Engineer: The target is tropinone reductase I from Pentapetalae, possibly just one domain: MTALVTGGTRGIGHAVVEELAELGATVYTCSRNEEALNKCLQEWSVKGFKVNGCVCDVSSRPQRVKLIQNVSSAFHGKLNILVSSITPM

The starting nanobody, numbered sequentially along its chain, is: EVQLVESGGGLVQPGGSLRLSCVGSGRLSNNYDAGWYRQAPGQEPEFLARIRFDGNTNYADSVKGRFTISRDLAKSTVYLQMDYLKPEDTAVYYCNALDWFGSSFAWGQGTQVTVSS

Co-folded model of the target and the binder:
Amino acid sequence: MTALVTGGTRGIGHAVVEELAELGATVYTCSRNEEALNKCLQEWSVKGFKVNGCVCDVSSRPQRVKLIQNVSSAFHGKLNILVSSITPM
Amino acid sequence: EVQLVESGGGLVQPGGSLRLSCVGSGRLSNNYDAGWYRQAPGQEPEFLARIRFDGNTNYADSVKGRFTISRDLAKSTVYLQMDYLKPEDTAVYYCNALDWFGSSFAWGQGTQVTVSS
């Protein structure tokens, strides 16, 4: 099971990442905040969760395009679940 | 199933250099993220460096400019070049990998690095 969770470093997104990872999903996530992302990825790695990701501001169309390209490459186009907690503006 | 084995640790004087290797065996694809961590006795693990499947790298501030992560995909090997070593770098060093294609995650068993006169 593969998932993309945008905004995974706090709030509902963080909870969704952890729930999916605990169920055995492989999760790609992102955050605008590099420090928060690195902290979360460290904590998740210690727990043995299959989670990684990149810095991305999903309100930016060029960054969203790059994010989708990276996710497609990581999962070889086999994304099962998409969770978006952020409305673009 | 992926297994990772670290090597290259040892005793080195302050200011010296070491290169660690992390060799993947089993079914590690060419589509994985890898990282290096370290842990001193009684301490929480510390993130050092990460290389993503697309080649992008990230470093902890504590090691930027001194440590370099790299890899050879053909050999399923990840490296950590450590320069200007300090006594504070003394720890057991671990690699890990998340294989996106195989959907597998593994840690190595660790290699000891000791920086002392």

Analyst: All structures and binding outcomes here are computer predictions, not measurements.

Engineer: The first variant has Asn58Tyr and Ser103Glu. In CDR2, Asn58 grazes target Glu34; in CDR3, Ser103 hydrogen-bonds to target Thr26 and, through its backbone, Lys50. How would you categorise the pair?

Analyst: Strongly affinity-reducing, by prediction. No reliable complex emerges, and the old contacts don't explain why. The starting design remains the incumbent.

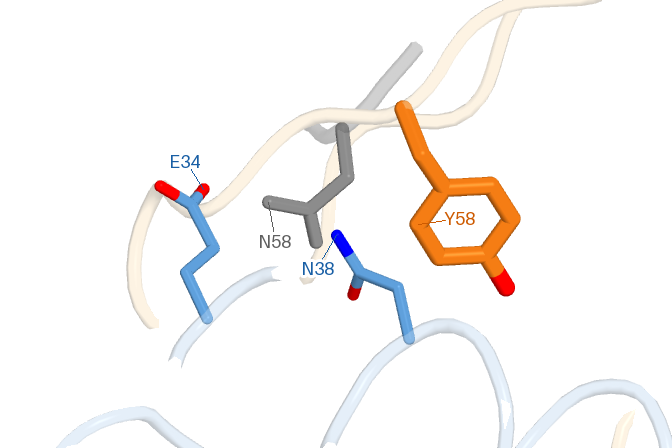
Asn58Tyr near target Glu34 and Asn38, with the old side chain gray, the new orange and the target blue. Throughout, dashed lines are the polar contacts of just the one model drawn; only those that persist from model to model count as bonds in the text.

Engineer: CDR2's Arg50 hydrogen-bonds to target Asn38 and rests against Leu41. Is Arg50Leu with Ser103Tyr a gain-of-affinity change?

Analyst: No, predicted affinity drops sharply, with no dependable pose. Leucine's side chain cannot make that bond, and tyrosine may crowd position 103.

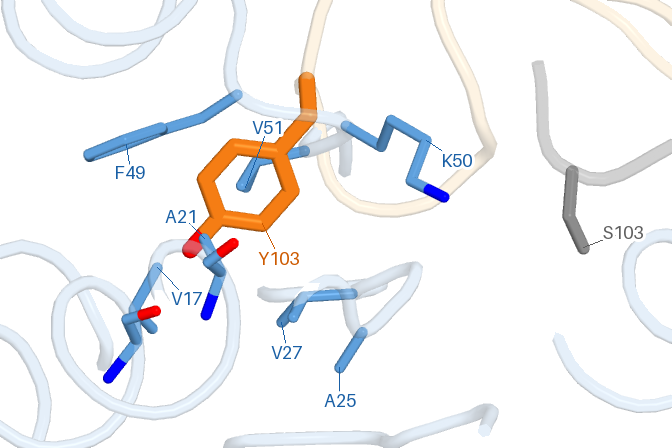
Ser103Tyr overlaid on the incumbent's pose, near target Val27, Phe49 and Lys50.

Engineer: In CDR3, Phe101 contacts target His76, while Phe105 covers target Ser45, Gly48 and Lys50. Describe the effect of Phe101Met with Phe105Ile.

Analyst: Predicted affinity falls steeply, and placement becomes uncertain. Branched isoleucine may cover that patch less well than a flat ring, though Met101 could contribute.

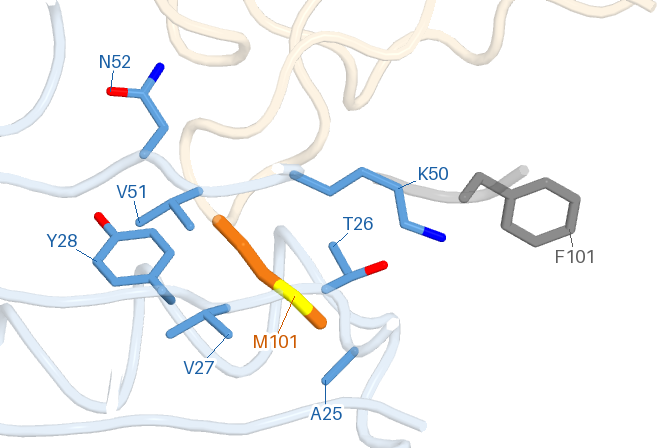
Phe101Met overlaid on the incumbent's pose, near target Thr26, Tyr28 and Lys50.

Engineer: Is the binder improved by Phe101Leu, at that His76 contact, with Ser104Ala, where serine skims target Lys50?

Analyst: It appears not; modelled binding worsens greatly, without a convincing complex. The contacts don't account for such mild substitutions costing so much.

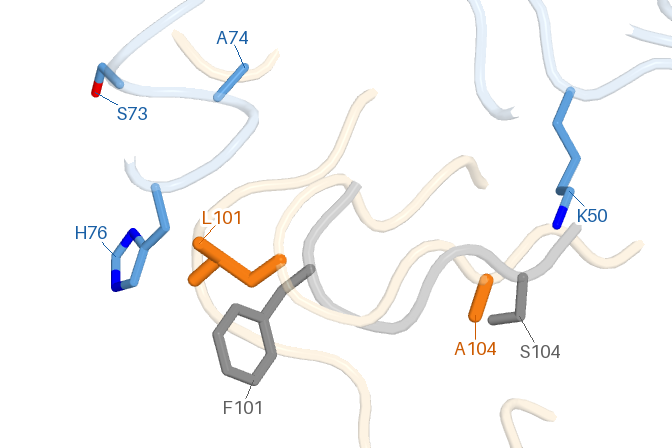
Phe101Leu and Ser104Ala with target Lys50, Ala74 and His76.

Engineer: In CDR2, Arg52 hydrogen-bonds to target Gly53's backbone, and Asp54 brushes target Asn70. Categorise Arg52His with Asp54Asn.

Analyst: Roughly affinity-neutral in the prediction, so the incumbent stays. His52 hardly reaches Gly53, but Asn54 bonds to target Asn70, and Arg50 to target Asn52. The gains may offset the loss.

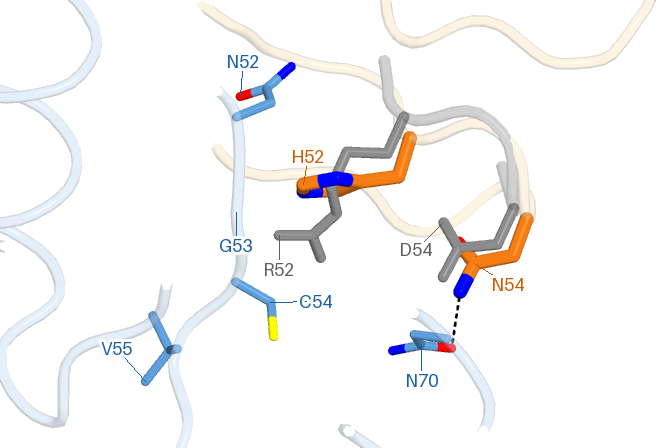
Arg52His and Asp54Asn with target Asn52, Gly53 and Asn70.

Engineer: CDR2's Tyr59 has no lasting target contact, and Phe101 leans on target His76. Do Tyr59Arg and Phe101Ile gain affinity?

Analyst: Yes, predicted affinity improves, and both carry forward. Arg59 makes no stable contact, Ile101 keeps His76, and the binder's Leu98 gains packing against target Asn52. Isoleucine may settle the loop differently, but neither substitution is isolated.

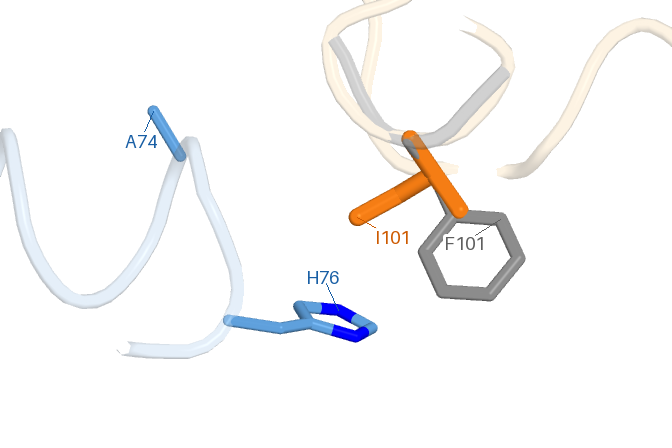
Phe101Ile beside target Ala74 and His76.

Engineer: CDR1's Asn31 hydrogen-bonds to the target backbone at Ser73 and Ala74; Phe105 lies over target Ser45 and Gly48. What follows Asn31Ile with Phe105Gly?

Analyst: Predicted affinity plunges, leaving no trustworthy pose. Losing a hydrogen-bonding amide and an entire ring probably weakens two separate anchors.

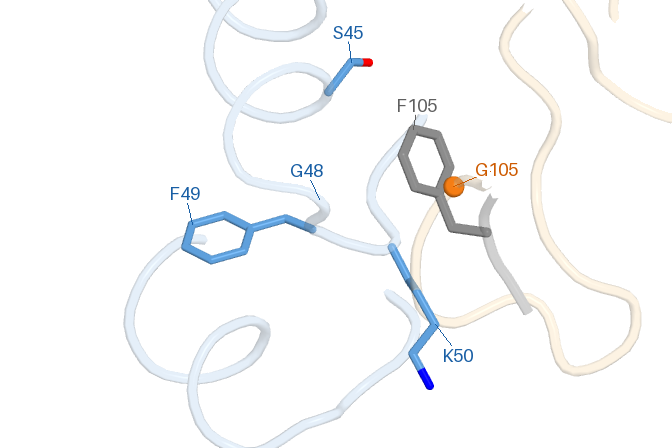
Phe105Gly overlaid on the incumbent's pose, near target Ser45, Gly48 and Lys50.

Engineer: CDR1's Asn30 makes no consistent contact, and Ser103's backbone bonds to target Lys50. Do Asn30Asp and Ser103Glu improve the binder?

Analyst: It appears so in the prediction, and this becomes the incumbent. Asp30 stays uninvolved. Glu103 keeps the Lys50 bond, hydrogen-bonds to target Met1's backbone and packs against Thr2 and Thr26. Its reach plausibly helps, although it fared badly alongside Asn58Tyr, so context seems to matter.

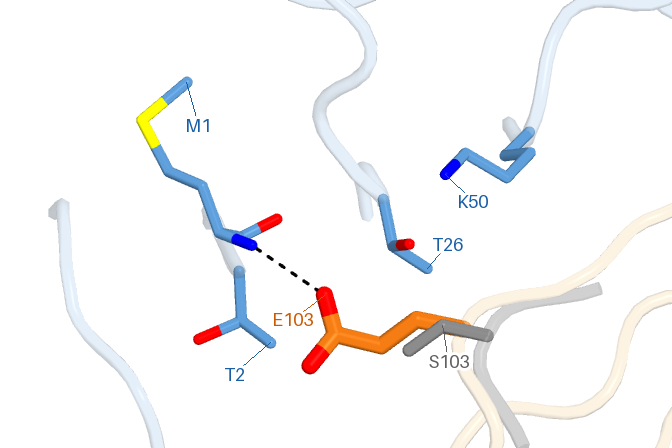
Ser103Glu with target Met1, Thr2, Thr26 and Lys50.

Engineer: CDR1's Asp33 presses against target Asn52 and hydrogen-bonds to it; CDR3's Asn96 grazes target Ser45. Categorise Asp33Glu with Asn96Asp.

Analyst: Severely affinity-reducing, as modelled, with no settled complex. Glutamate may be too long for that close bond, or the new charge at 96 may be poorly accommodated.

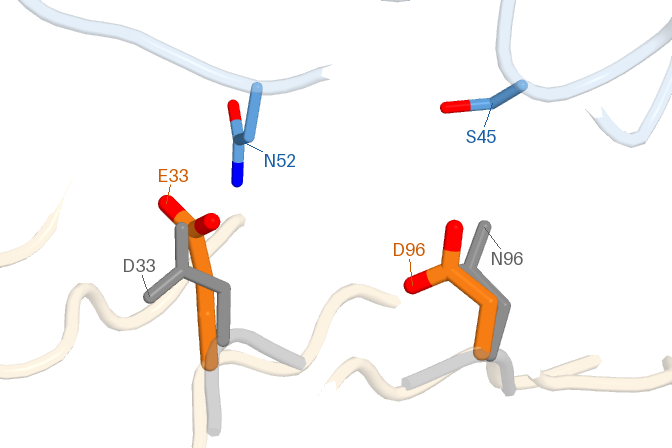
Asp33Glu and Asn96Asp overlaid on the incumbent's pose, near target Ser45 and Asn52.

Engineer: Arg52 now sits against target Cys54, while Asn58 has no persistent contact. Is Arg52Met with Asn58Phe a gain-of-affinity change?

Analyst: Yes, computed affinity improves, and both are kept. Met52 packs against target Tyr28, Asn52 and Gly53, and Phe58 against target Glu34, Cys54 and Val55. Arg50 adds a bond to target Gly53's backbone. The nonpolar side chains probably bury more of these exposed strands.

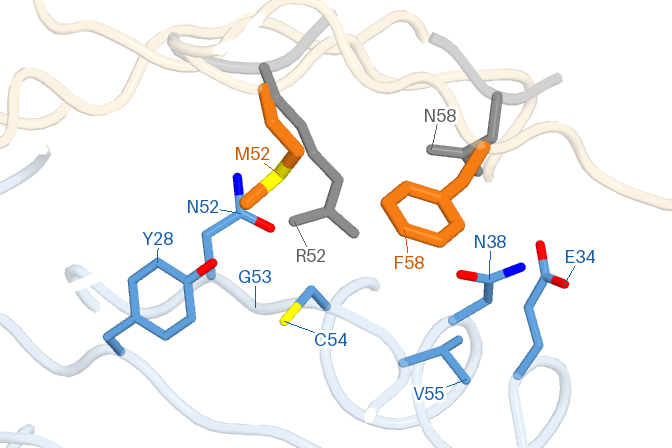
Arg52Met and Asn58Phe with target Tyr28, Glu34, Gly53, Cys54 and Val55.

Engineer: Beside that Met52 patch, Phe53 covers target Asn70, Ser73 and Ala74. Describe the effect of Met52Asn with Phe53Leu.

Analyst: Predicted affinity falls. The binder's new Asn52 hydrogen-bonds to target Asn52 but gives up methionine's packing, and Leu53 misses Asn70. Framework Tyr37, Pro45 and Phe47 also lose contacts, to target Ser45, Gln42 and Asn38 respectively. One new bond apparently cannot repay those losses.

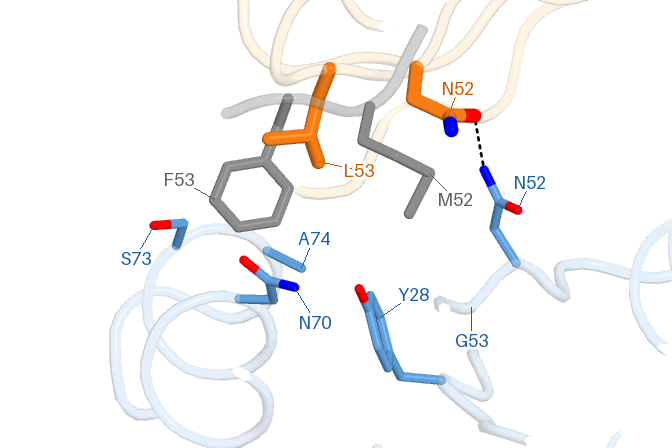
Phe53Leu and Met52Asn with target Tyr28, Asn52, Asn70 and Ala74.

Engineer: Phe53 rests on the target helix around Ser73, and Phe105 on target Ser45, Gly48 and Lys50. Is the binder improved by Phe53Leu with Phe105Leu?

Analyst: It appears not; expected binding is much worse, with no credible pose. Leu53 still docked in the previous variant, which casts suspicion on losing the ring at 105.

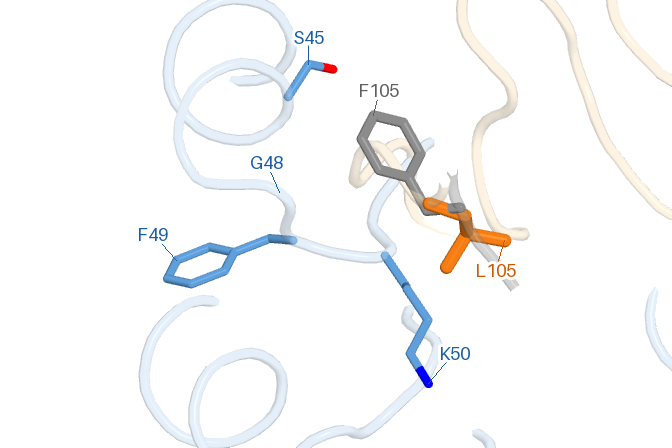
Phe105Leu overlaid on the incumbent's pose, near target Ser45, Gly48 and Lys50.

Engineer: Asn96 only skims target Ser45, whereas Glu103 engages target Met1, Thr2, Thr26 and Lys50. Categorise Asn96Ile with Glu103Asp.

Analyst: Heavily affinity-reducing in the model, and docking is unresolved. Aspartate keeps the charge but may fall short of Met1. Since serine was tolerated there, Ile96 is also suspect.

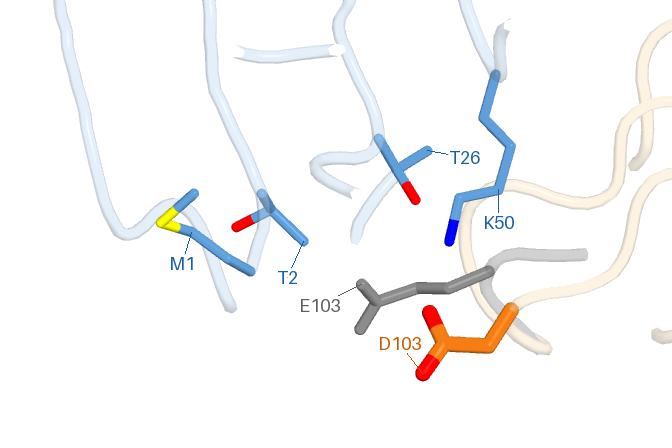
Glu103Asp overlaid on the incumbent's pose, near target Met1, Thr26 and Lys50.

Engineer: CDR3's Trp100 nestles among target Thr26, Val27, Tyr28, Asn52, Ala74 and Phe75; Ser104 brushes target Lys50. Do Trp100His and Ser104Asn gain affinity?

Analyst: No, predicted affinity is greatly reduced, with no clear binding mode. The smaller, more polar histidine probably underfills that site, though Asn104 may share the blame.

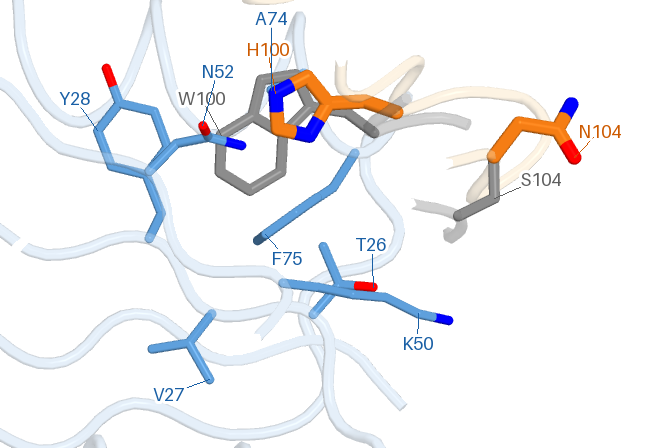
Trp100His and Ser104Asn with target Tyr28, Lys50, Ala74 and Phe75.

Engineer: Describe the effect of Trp100Asn at that same site, together with Glu103Asn at the contact with target Met1 and Thr26.

Analyst: Predicted affinity collapses, and the pose is unreliable. Asparagine offers neither tryptophan's broad surface nor glutamate's reach, so both contacts probably suffer.

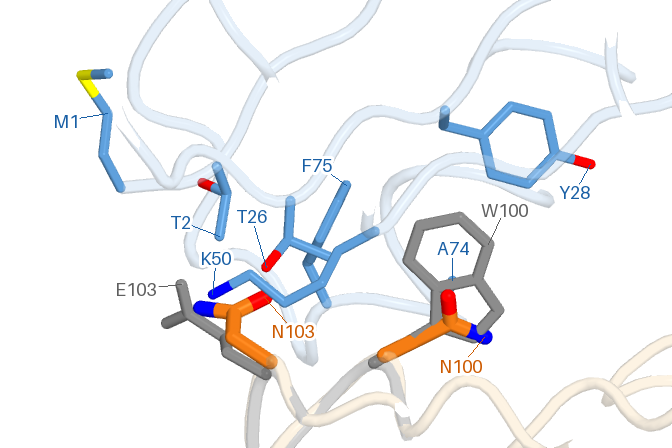
Trp100Asn and Glu103Asn overlaid on the incumbent's pose, near target Met1, Thr26, Tyr28 and Phe75.

Engineer: Ser104 lightly touches target Lys50, and Phe105 spans target Ser45, Gly48 and Lys50. Do Ser104Ala and Phe105Asn improve the binder?

Analyst: It appears not; modelled binding worsens drastically, without a dependable complex. A small amide is probably a poor replacement for the ring, but Ser104Ala also featured in an earlier steep loss.

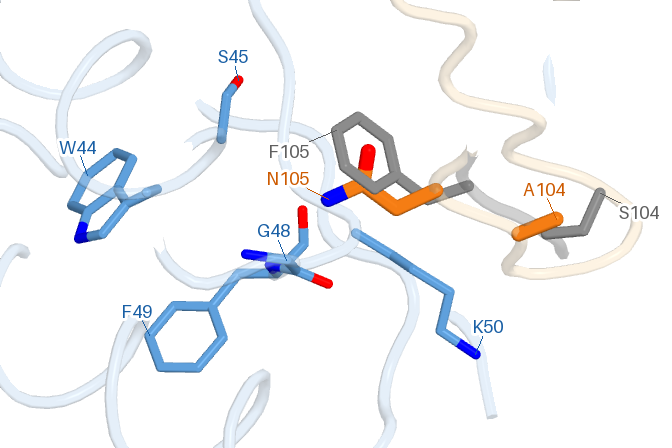
Phe105Asn and Ser104Ala overlaid on the incumbent's pose, near target Ser45, Gly48 and Lys50.

Engineer: Phe58 lies against target Glu34, Cys54 and Val55, and Arg59 grazes target Glu34 and Asn38. Categorise Phe58Tyr with Arg59Phe.

Analyst: Affinity-enhancing, by prediction, and both are adopted. Tyr58 keeps the packing and adds a hydrogen bond to target Val55's backbone, while Phe59 remains peripheral. The hydroxyl is the likelier cause. Tyr58 fared badly in the first variant, so its benefit may depend on the intervening substitutions.

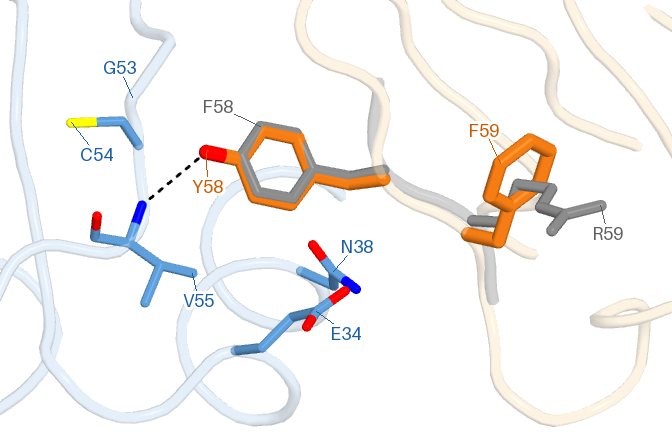
Phe58Tyr and Arg59Phe with target Glu34, Asn38, Cys54 and Val55.

Engineer: Which design is best overall?

Analyst: That last variant, predicted to bind far better than the start, with a confidently modelled interface. It carries Asn30Asp, Arg52Met, Asn58Tyr, Tyr59Phe, Phe101Ile and Ser103Glu: EVQLVESGGGLVQPGGSLRLSCVGSGRLSDNYDAGWYRQAPGQEPEFLARIMFDGNTYFADSVKGRFTISRDLAKSTVYLQMDYLKPEDTAVYYCNALDWIGESFAWGQGTQVTVSS

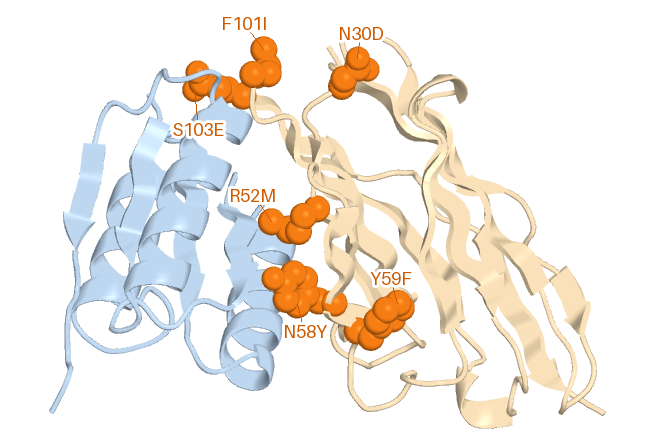
The final complex, target pale blue and binder pale orange, with side chains that differ from the start as orange spheres.

Engineer: What does this target want from a binder?

Analyst: The predictions favor broad packing surrounded by hydrogen bonds. In CDR3, that means large aromatics: Trp100 among target Tyr28, Ala74 and Phe75, and Phe105 over target Ser45 and Gly48. Ile101 suits target His76, and Glu103 reaches the target's amino terminus.

In CDR2, they favor nonpolar Met52 and aromatic Tyr58 against the target's strands, with Phe53 on the helix around Ser73. Asn31, Asp33 and Arg50 supply hydrogen bonds, while framework Tyr37, Pro45, Phe47 and Trp107 hold the target helix bearing Gln42 and Ser45.

They disfavor shrinking the rings at 53, 100 or 105, and replacing those hydrogen-bonding residues. Every variant altering Asn96 or Ser104 also fared badly, despite their light contacts. Because all substitutions came in pairs, each single-position preference remains an inference.